Biochemist: The target is an Sm domain-containing protein from Giardia intestinalis: MLQKEHLSSLIGSRVELIFTTGDKLMGTIEATDEYENILLTDVSVDNESFDRVLLSATKVTCYKVF

The starting binder is an antibody Fv: VH: EVQLVQSGAEVKKPGESLRISCKGSGYKFRIYTIEWVRQMPGKGLEWMGDIDPLSDLITYSPSFQGHVTISADKSISTAYLQWSSLKASDTAMYYCARGRPTGKNDMQYWGQGTLVTVSS VL: DIVMTQTPLSLPVTPGEPASISCKSSQSLLNSDLGLNFLTWYLQKPGQSPQLLIYWASNRASGVPDRFSGSGSGTDFTLKISRVEAEDVGVYYCQNTIPGLPTFGQGTKLEIK

A model of the two together, with the target as the first chain:
């Protein structure tokens, strides 16, 4: 599980987030808040691209940093 | 292409039960929330609630809590809205919508709507 | 519940002229940690499903013409159409999209006079 202190240390990092279902989302961490929300930029998921996505860390089981 | 296809129009009598459906295609159903919106004849939009297929978490508007049931079957990429006992005041257009991956109230794709008419 | 108030409720416009719609919320929609305002705009054209126009106050959704722009922060938000076209007729809704309990404004009907 991700902790919010660890998430804030990753601001600026390109990451691959893995959902509880095993599905993956690629993006750059731009901001986080105290409620474990992660704002990502340059997002790729499910063959769709988004400039910015807001994600709840509670849906994420692990991550990989590039 | 992302599509949400809803079940067809319904004409029902007060007291009858009903379940309408919203089938998603062209995307991974399980990572996006499905929202339900009511539009009464000649009126504006009302958020009814949503379901997150990832966690099976269901959130209802206080106005609809206890009056409708939201559910989903992930194996067939389908969300449902159902009534155990319809009222004439349930006459409306009902939309489903899918958000961005985490924007559960940011309704990017909409179904075509299901018209429900409840009359005695 | 956060109450969303739109003005005007009816907006007749001559084609080619600008249009402006106000949306006010009873509570701030700003998340200062994320730098986001949780305010969304939709258009429902006659006989159609709603379509997303603007999310997070100022971000145009994919495929939305650049004559549409959104602005504002906190409790006061504006949708502008720089030059109204016939295809823009319909009802415009703002929505509070704070995670949890989203609420819609009552709608603004834009029509050609």
């Amino acid at each position: 599980m991700l902790q919010k202190e660890h998430l804030s240390s990753l601001i600026g990092s390109r990451v691959e987030l893995i959902f509880t279902t095993g599905d993956k989302l690629m993006g750059t961490i731009e901001a986080t808040d105290e409620y474990e929300n992660i704002l990502l930029t340059d997002v790729s998921v499910d063959n769709e691209s988004f400039d910015r996505v807001l994600l709840s860390a509670t849906k994420v089981t692990c991550y990989k940093v590039f | 292409e992302v599509q949400l296809v809803q079940s067809g129009a319904e004409v029902k009598k007060p007291g009858e039960s009903l379940r309408i459906s919203c089938k998603g295609s062209g995307y991974k159903f399980r990572i996006y929330t499905i929202e339900w919106v009511r539009q009464m004849p000649g009126k504006g939009l009302e958020w009814m609630g949503d379901i997150d297929p990832l966690s099976d978490l269901i959130t209802y508007s206080p106005s609809f809590q206890g009056h409708v049931t939201i559910s989903a079957d992930k194996s067939i990429s389908t969300a449902y809205l159902q009534w155990s006992s319809l009222k004439a005041s349930d006459t409306a257009m009902y939309y489903c919508a899918r958000g961005r991956p985490t924007g559960k109230n940011d309704m990017q794709y909409w179904g075509q709507g299901t018209l429900v008419t409840v009359s005695s | 519940d956060i109450v969303m108030t739109q003005t005007p409720l009816s907006l007749p416009v001559t084609p080619g002229e600008p249009a402006s719609i106000s949306c006010k919320s009873s509570q701030s929609l700003l998340n200062s940690d994320l730098g986001l305002n949780f305010l969304t705009w939709y258009l429902q054209k006659p006989g159609q499903s709603p379509q997303l126009l603007i999310y997070w106050a100022s971000n145009r959704a994919s495929g939305v013409p650049d004559r549409f722009s959104g602005s504002g922060s906190g409790t006061d938000f504006t949708l502008k159409i720089s030059r109204v076209e016939a295809e823009d007729v319909g009802v415009y809704y703002c929505q509070n999209t704070i995670p949890g309990l989203p609420t819609f404004g009552q709608g603004t009907k834009l029509e050609i006079k």

Where do they meet?

Structural biologist: Mostly on target strands, where hydrophobic L39, F50, V53 and L54 lie among charged D23, D33, E48 and R52, with K59 on a helix. Binder residues carry VH or VL, and numbering is sequential along each chain. All structures and binding effects here are computed and would need experimental confirmation.

Biochemist: VH R30 and R98 form salt bridges with target D23 and E48, while VH L54 touches target T21 and K59. After VH R30S+L54H+R98N, is binding up, down or flat?

Structural biologist: Flat, as predicted, so the start remains our template, the best design so far. Both bridges go, while the histidine hydrogen-bonds to target T20. The bridges may be dispensable, or their loss offset.

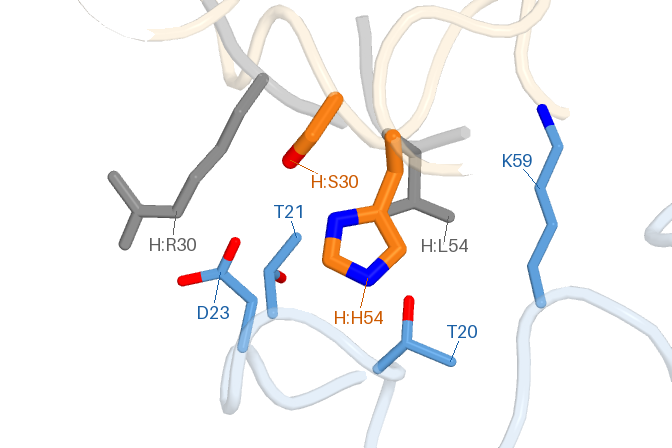
VH L54H+R30S near target T20, T21 and D23, with old side chains gray, new ones orange and target residues blue. Each close-up shows one of several predicted models, with close polar atoms joined by dashes; the discussion ignores those that don't recur across predictions.

Biochemist: VH R100 lies against target F50 and hydrogen-bonds to the R52 backbone; VH T102 touches target L55. Does VH R100P+T102K bind more tightly than the template?

Structural biologist: No, predicted binding is weaker. Proline makes no lasting contact, and lysine only grazes target R52 and L54, so CDR-H3 probably loses its grip.

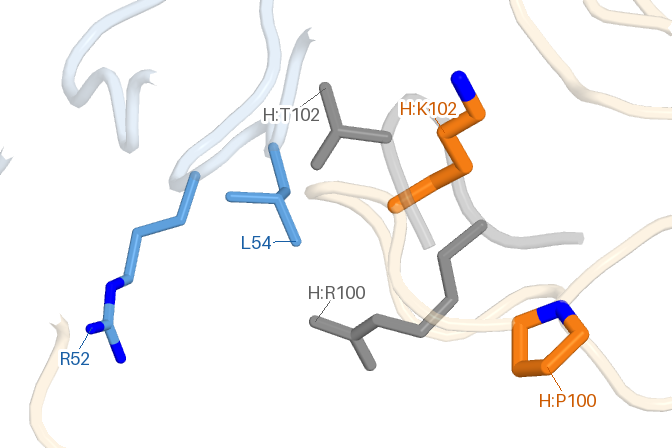
VH R100P+T102K near target R52 and L54, with the old binder overlaid on the new pose.

Biochemist: VH L54S+T102I with VL F38M changes the contacts with target T21 and K59, L55, and L54, respectively. Can I order it without losing binding?

Structural biologist: Yes, binding is expected to hold steady. Serine barely reaches target T21, isoleucine meets F19 and K59, and methionine still covers target L54. New packing may balance what is lost.

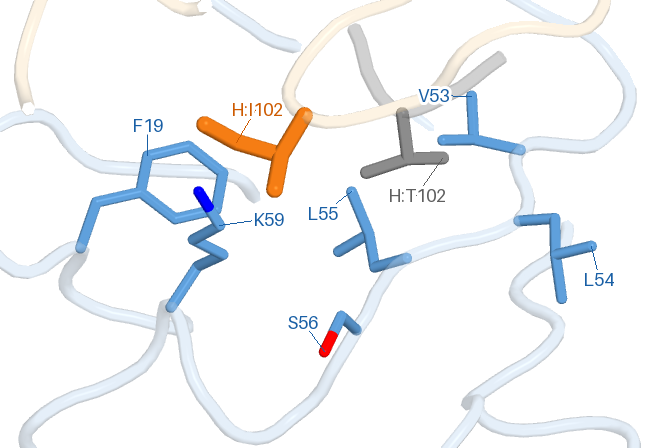
VH T102I near target F19, L55 and K59.

Biochemist: VH K28 pairs with target D23 and touches D46; VL W56 spans target L39, R52, V53 and L54. Does VH K28R + VL W56E bind less well?

Structural biologist: Yes, less well in the model. Arginine bridges to target D23 and D46, and glutamate to R52, but these charge pairs probably cannot replace tryptophan's broad hydrophobic cover.

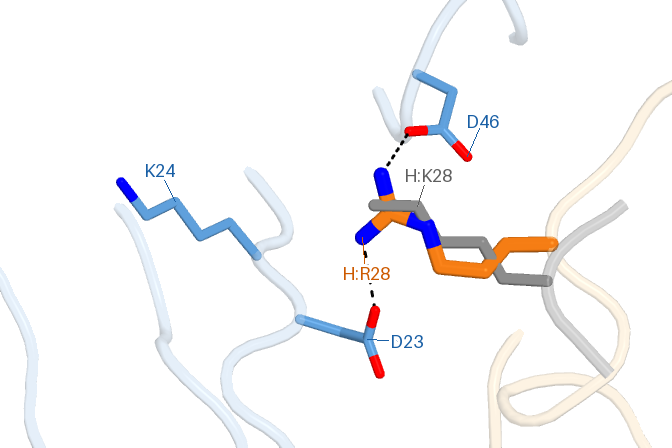
VH K28R near target D23 and D46.

Biochemist: VH D52 pairs with target K59, and VH T102 touches target L55. Tell me plainly whether VH D52N+T102I helps or harms.

Structural biologist: Neither, really, by prediction. The salt bridge disappears, while isoleucine settles against target L25, V45, V53 and L55, perhaps compensating.

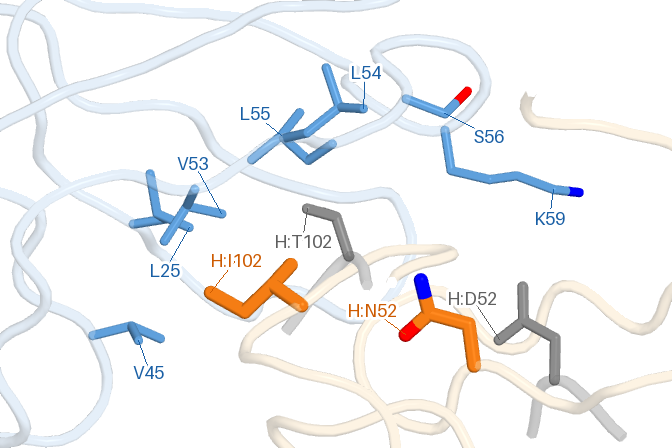
VH D52N+T102I near target L25, V45, V53, L55 and K59.

Biochemist: VL L36 rests on target L39. With VH D52N + VL L36M, again changing target K59's partner, is binding up, down or flat?

Structural biologist: Down, the model says. The bridge is lost, though methionine still touches target L39. Since the previous mutant tolerates VH D52N, leucine's branched shape may matter, but neither edit is isolated.

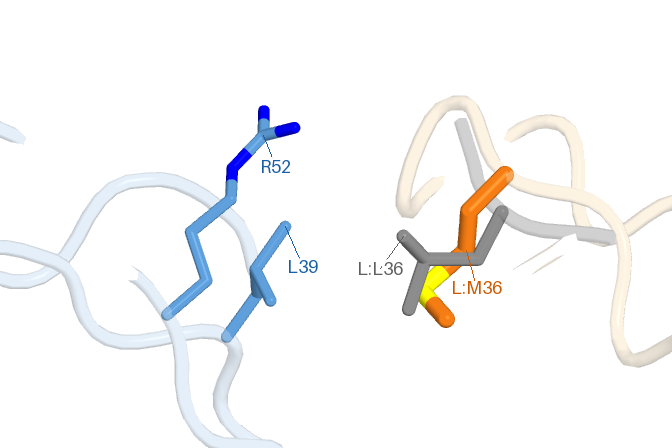
VL L36M near target L39 and R52.

Biochemist: VL L34 covers target A31, T32, D33 and L54, VL F38 shares that leucine, and VH K28 pairs with target D23. Does VH K28N with VL L34R+F38V bind more tightly?

Structural biologist: No, computed binding is weaker. Asparagine hydrogen-bonds to target D23, arginine keeps only A31, and valine loses contact. Uncovering target L54 probably hurts, as may VL D33 approaching the like-charged target D33.

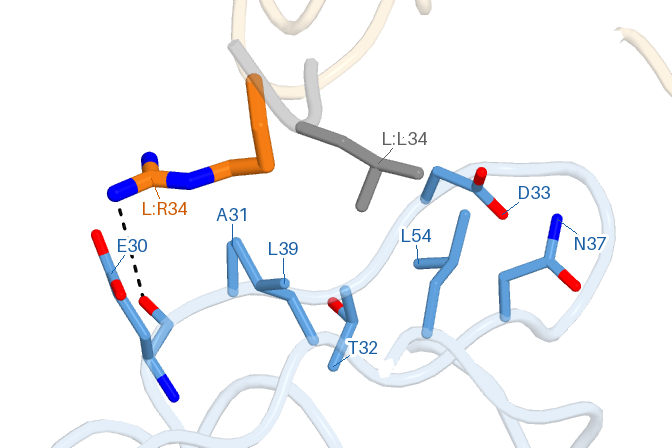
VL L34R near target A31, T32, D33 and L54.

Biochemist: VH P101 sits on target F50 and V53, and VH G103 grazes target L54. Is VH P101F+G103L safe to order?

Structural biologist: Yes, predicted binding holds steady. Phenylalanine moves to target F19 and leucine meets target L54, apparently trading one hydrophobic patch for another. The template stays.

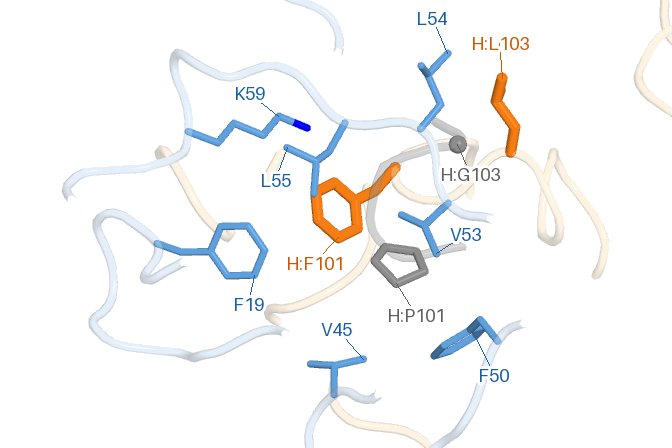
VH P101F+G103L near target F19, F50, V53 and L54.

Biochemist: VH T102 touches target L55, whereas VH P53 and VL N37 have no stable contacts. Does VH P53L+T102G with VL N37Q bind less well?

Structural biologist: No, it is predicted to bind better and becomes the template. The glycine backbone hydrogen-bonds to target K59, perhaps helped by added flexibility. The other two edits remain out of contact but could contribute indirectly.

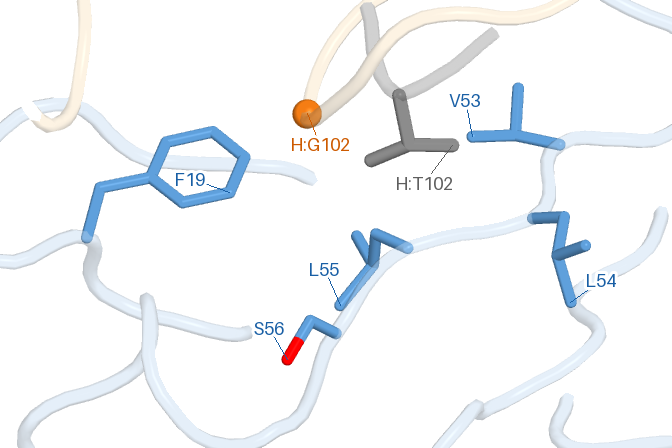
VH T102G near target F19, V53 and L55.

Biochemist: Neither VH M107 nor VL P102 steadily touches the target. Does VH M107A + VL P102Y help or harm?

Structural biologist: It helps, by prediction, and both edits carry forward. Neither new residue engages the target, but VL N59 gains a hydrogen bond to target R52. The loops may shift; direct contacts don't explain it.

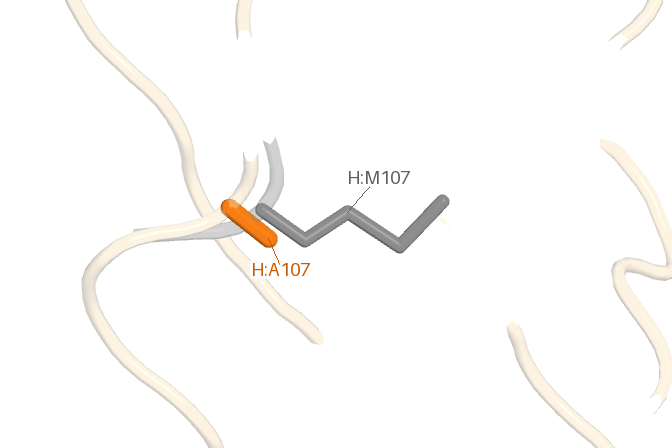
VH M107A, with no target residue close enough to draw.

Biochemist: VH L54 now touches target F19, T21 and K59; VH K28 and VL L36 still meet target D23 and L39. After VH K28Y+L54H with VL L36Q: up, down or flat?

Structural biologist: Far down in the prediction. Tyrosine contacts target D46 without bridging to D23, and histidine bonds to T20 but leaves F19. Glutamine puts a polar group against target L39, and VL L34 slips off target L54. Poorer hydrophobic packing and the lost charge pair may both count.

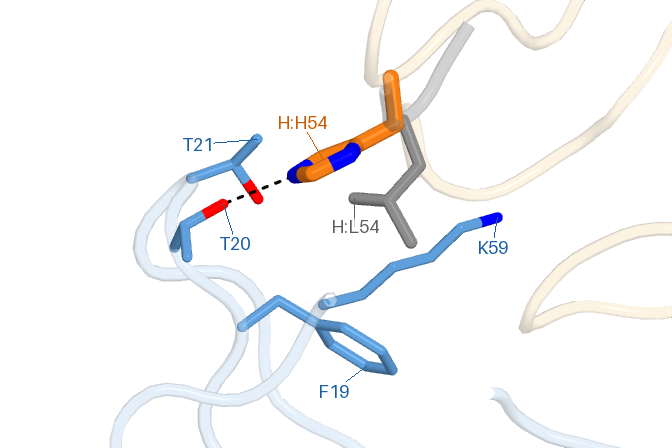
VH L54H near target F19, T20, T21 and K59.

Biochemist: VH N105 hydrogen-bonds to the target L54 backbone, while VL L34 and L36 cover the patch around target A31 and L39. Does VH N105R with VL L34N+L36G bind more tightly?

Structural biologist: No, modelled binding is far weaker. Arginine and glycine make no lasting contact, and asparagine only skims the patch. Contacts rearrange elsewhere, including loss of VH D52's salt bridge, suggesting that the replaced residues help seat the whole Fv.

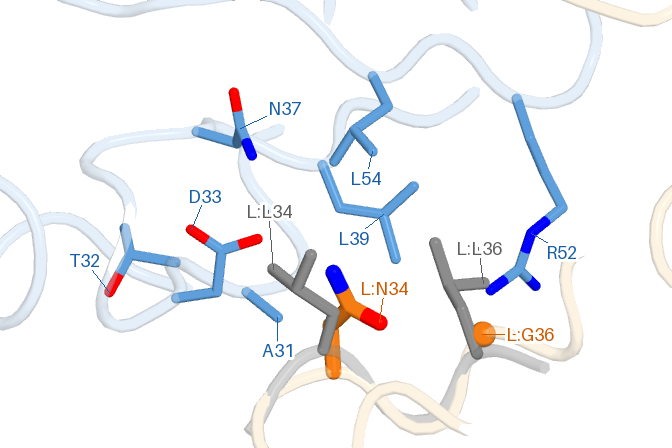
VL L34N+L36G near target A31, D33, L39 and L54.

Biochemist: VH L54 lies against target F19, T21 and K59, and VL L39 has no stable contact. Can I order VH L54M + VL L39A without worry?

Structural biologist: Yes, binding is expected to improve, making this the template. Methionine keeps target F19 and K59. Its flexible chain may fit better, but no added contact explains the gain, and the alanine could contribute.

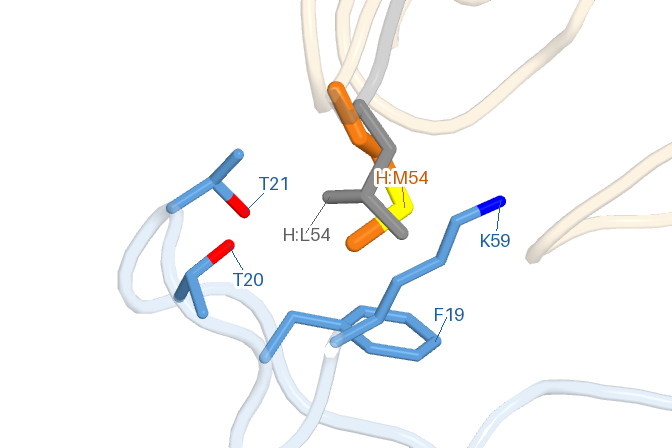
VH L54M near target F19, T21 and K59.

Biochemist: VL F38 touches target L54, and framework VL Y55 brushes target D51 and R52. Does VL F38W+Y55S bind less well?

Structural biologist: No, about as well in the model, so the template stays. Tryptophan keeps target L54, and serine is out of contact. VH R100 gains a salt bridge to target D51, possibly offsetting contacts lost with target F50, E48 and L39.

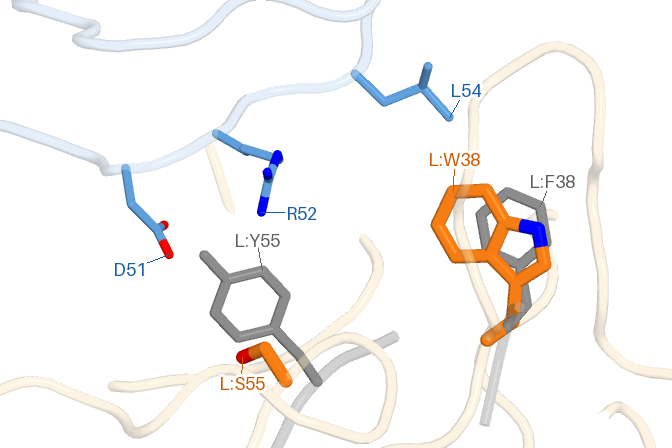
VL F38W+Y55S near target D51, R52 and L54.

Biochemist: VH R30 touches target T21 and pairs with D23; VH I31 lies on target F19 and D23. Plainly, does VH R30G+I31P help or harm?

Structural biologist: It harms predicted binding greatly. Glycine barely reaches target D23, proline meets V45 instead, and VH M54 and G102 lose target K59. An earlier mutant tolerates losing the arginine, so I suspect the missing isoleucine or a distorted CDR-H1.

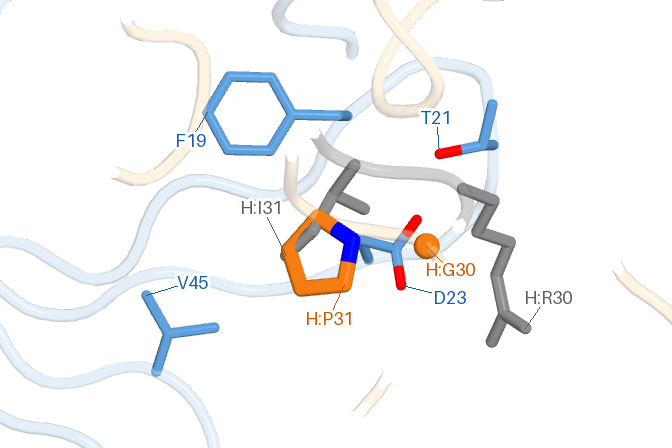
VH R30G+I31P near target F19, T21, D23 and V45.

Biochemist: Which design comes out best?

Structural biologist: The one carrying VH P53L+L54M+T102G+M107A and VL N37Q+L39A+P102Y, predicted to bind far better than the start, with a confidently modelled interface: VH: EVQLVQSGAEVKKPGESLRISCKGSGYKFRIYTIEWVRQMPGKGLEWMGDIDLMSDLITYSPSFQGHVTISADKSISTAYLQWSSLKASDTAMYYCARGRPGGKNDAQYWGQGTLVTVSS VL: DIVMTQTPLSLPVTPGEPASISCKSSQSLLNSDLGLQFATWYLQKPGQSPQLLIYWASNRASGVPDRFSGSGSGTDFTLKISRVEAEDVGVYYCQNTIPGLYTFGQGTKLEIK

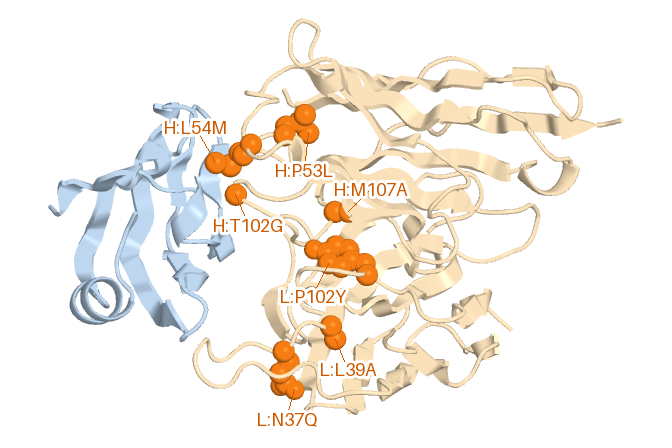
The final complex, with the target pale blue, the binder pale orange and side chains that differ from the start as orange spheres.

Biochemist: So what does this target want?

Structural biologist: The predictions favor hydrophobic cover over target L39, V53 and L54: leucines at VL 34 and 36, tryptophan at VL 56 and a large nonpolar residue at VL 38. They also favor VH I31 and M54 on target F19, VH R100 along target F50 and R52, and glycine at VH 102, offering its backbone to target K59.

Around that core, VH K28, R30 and R98 meet target acids and VH D52 meets target K59, though some mutants lose the bridges from VH R30, R98 or D52 without predicted cost. Avoid polar or tiny replacements for the VL hydrophobic residues, and proline at VH 31 or 100. Because the edits come in groups, each single-position preference remains an inference.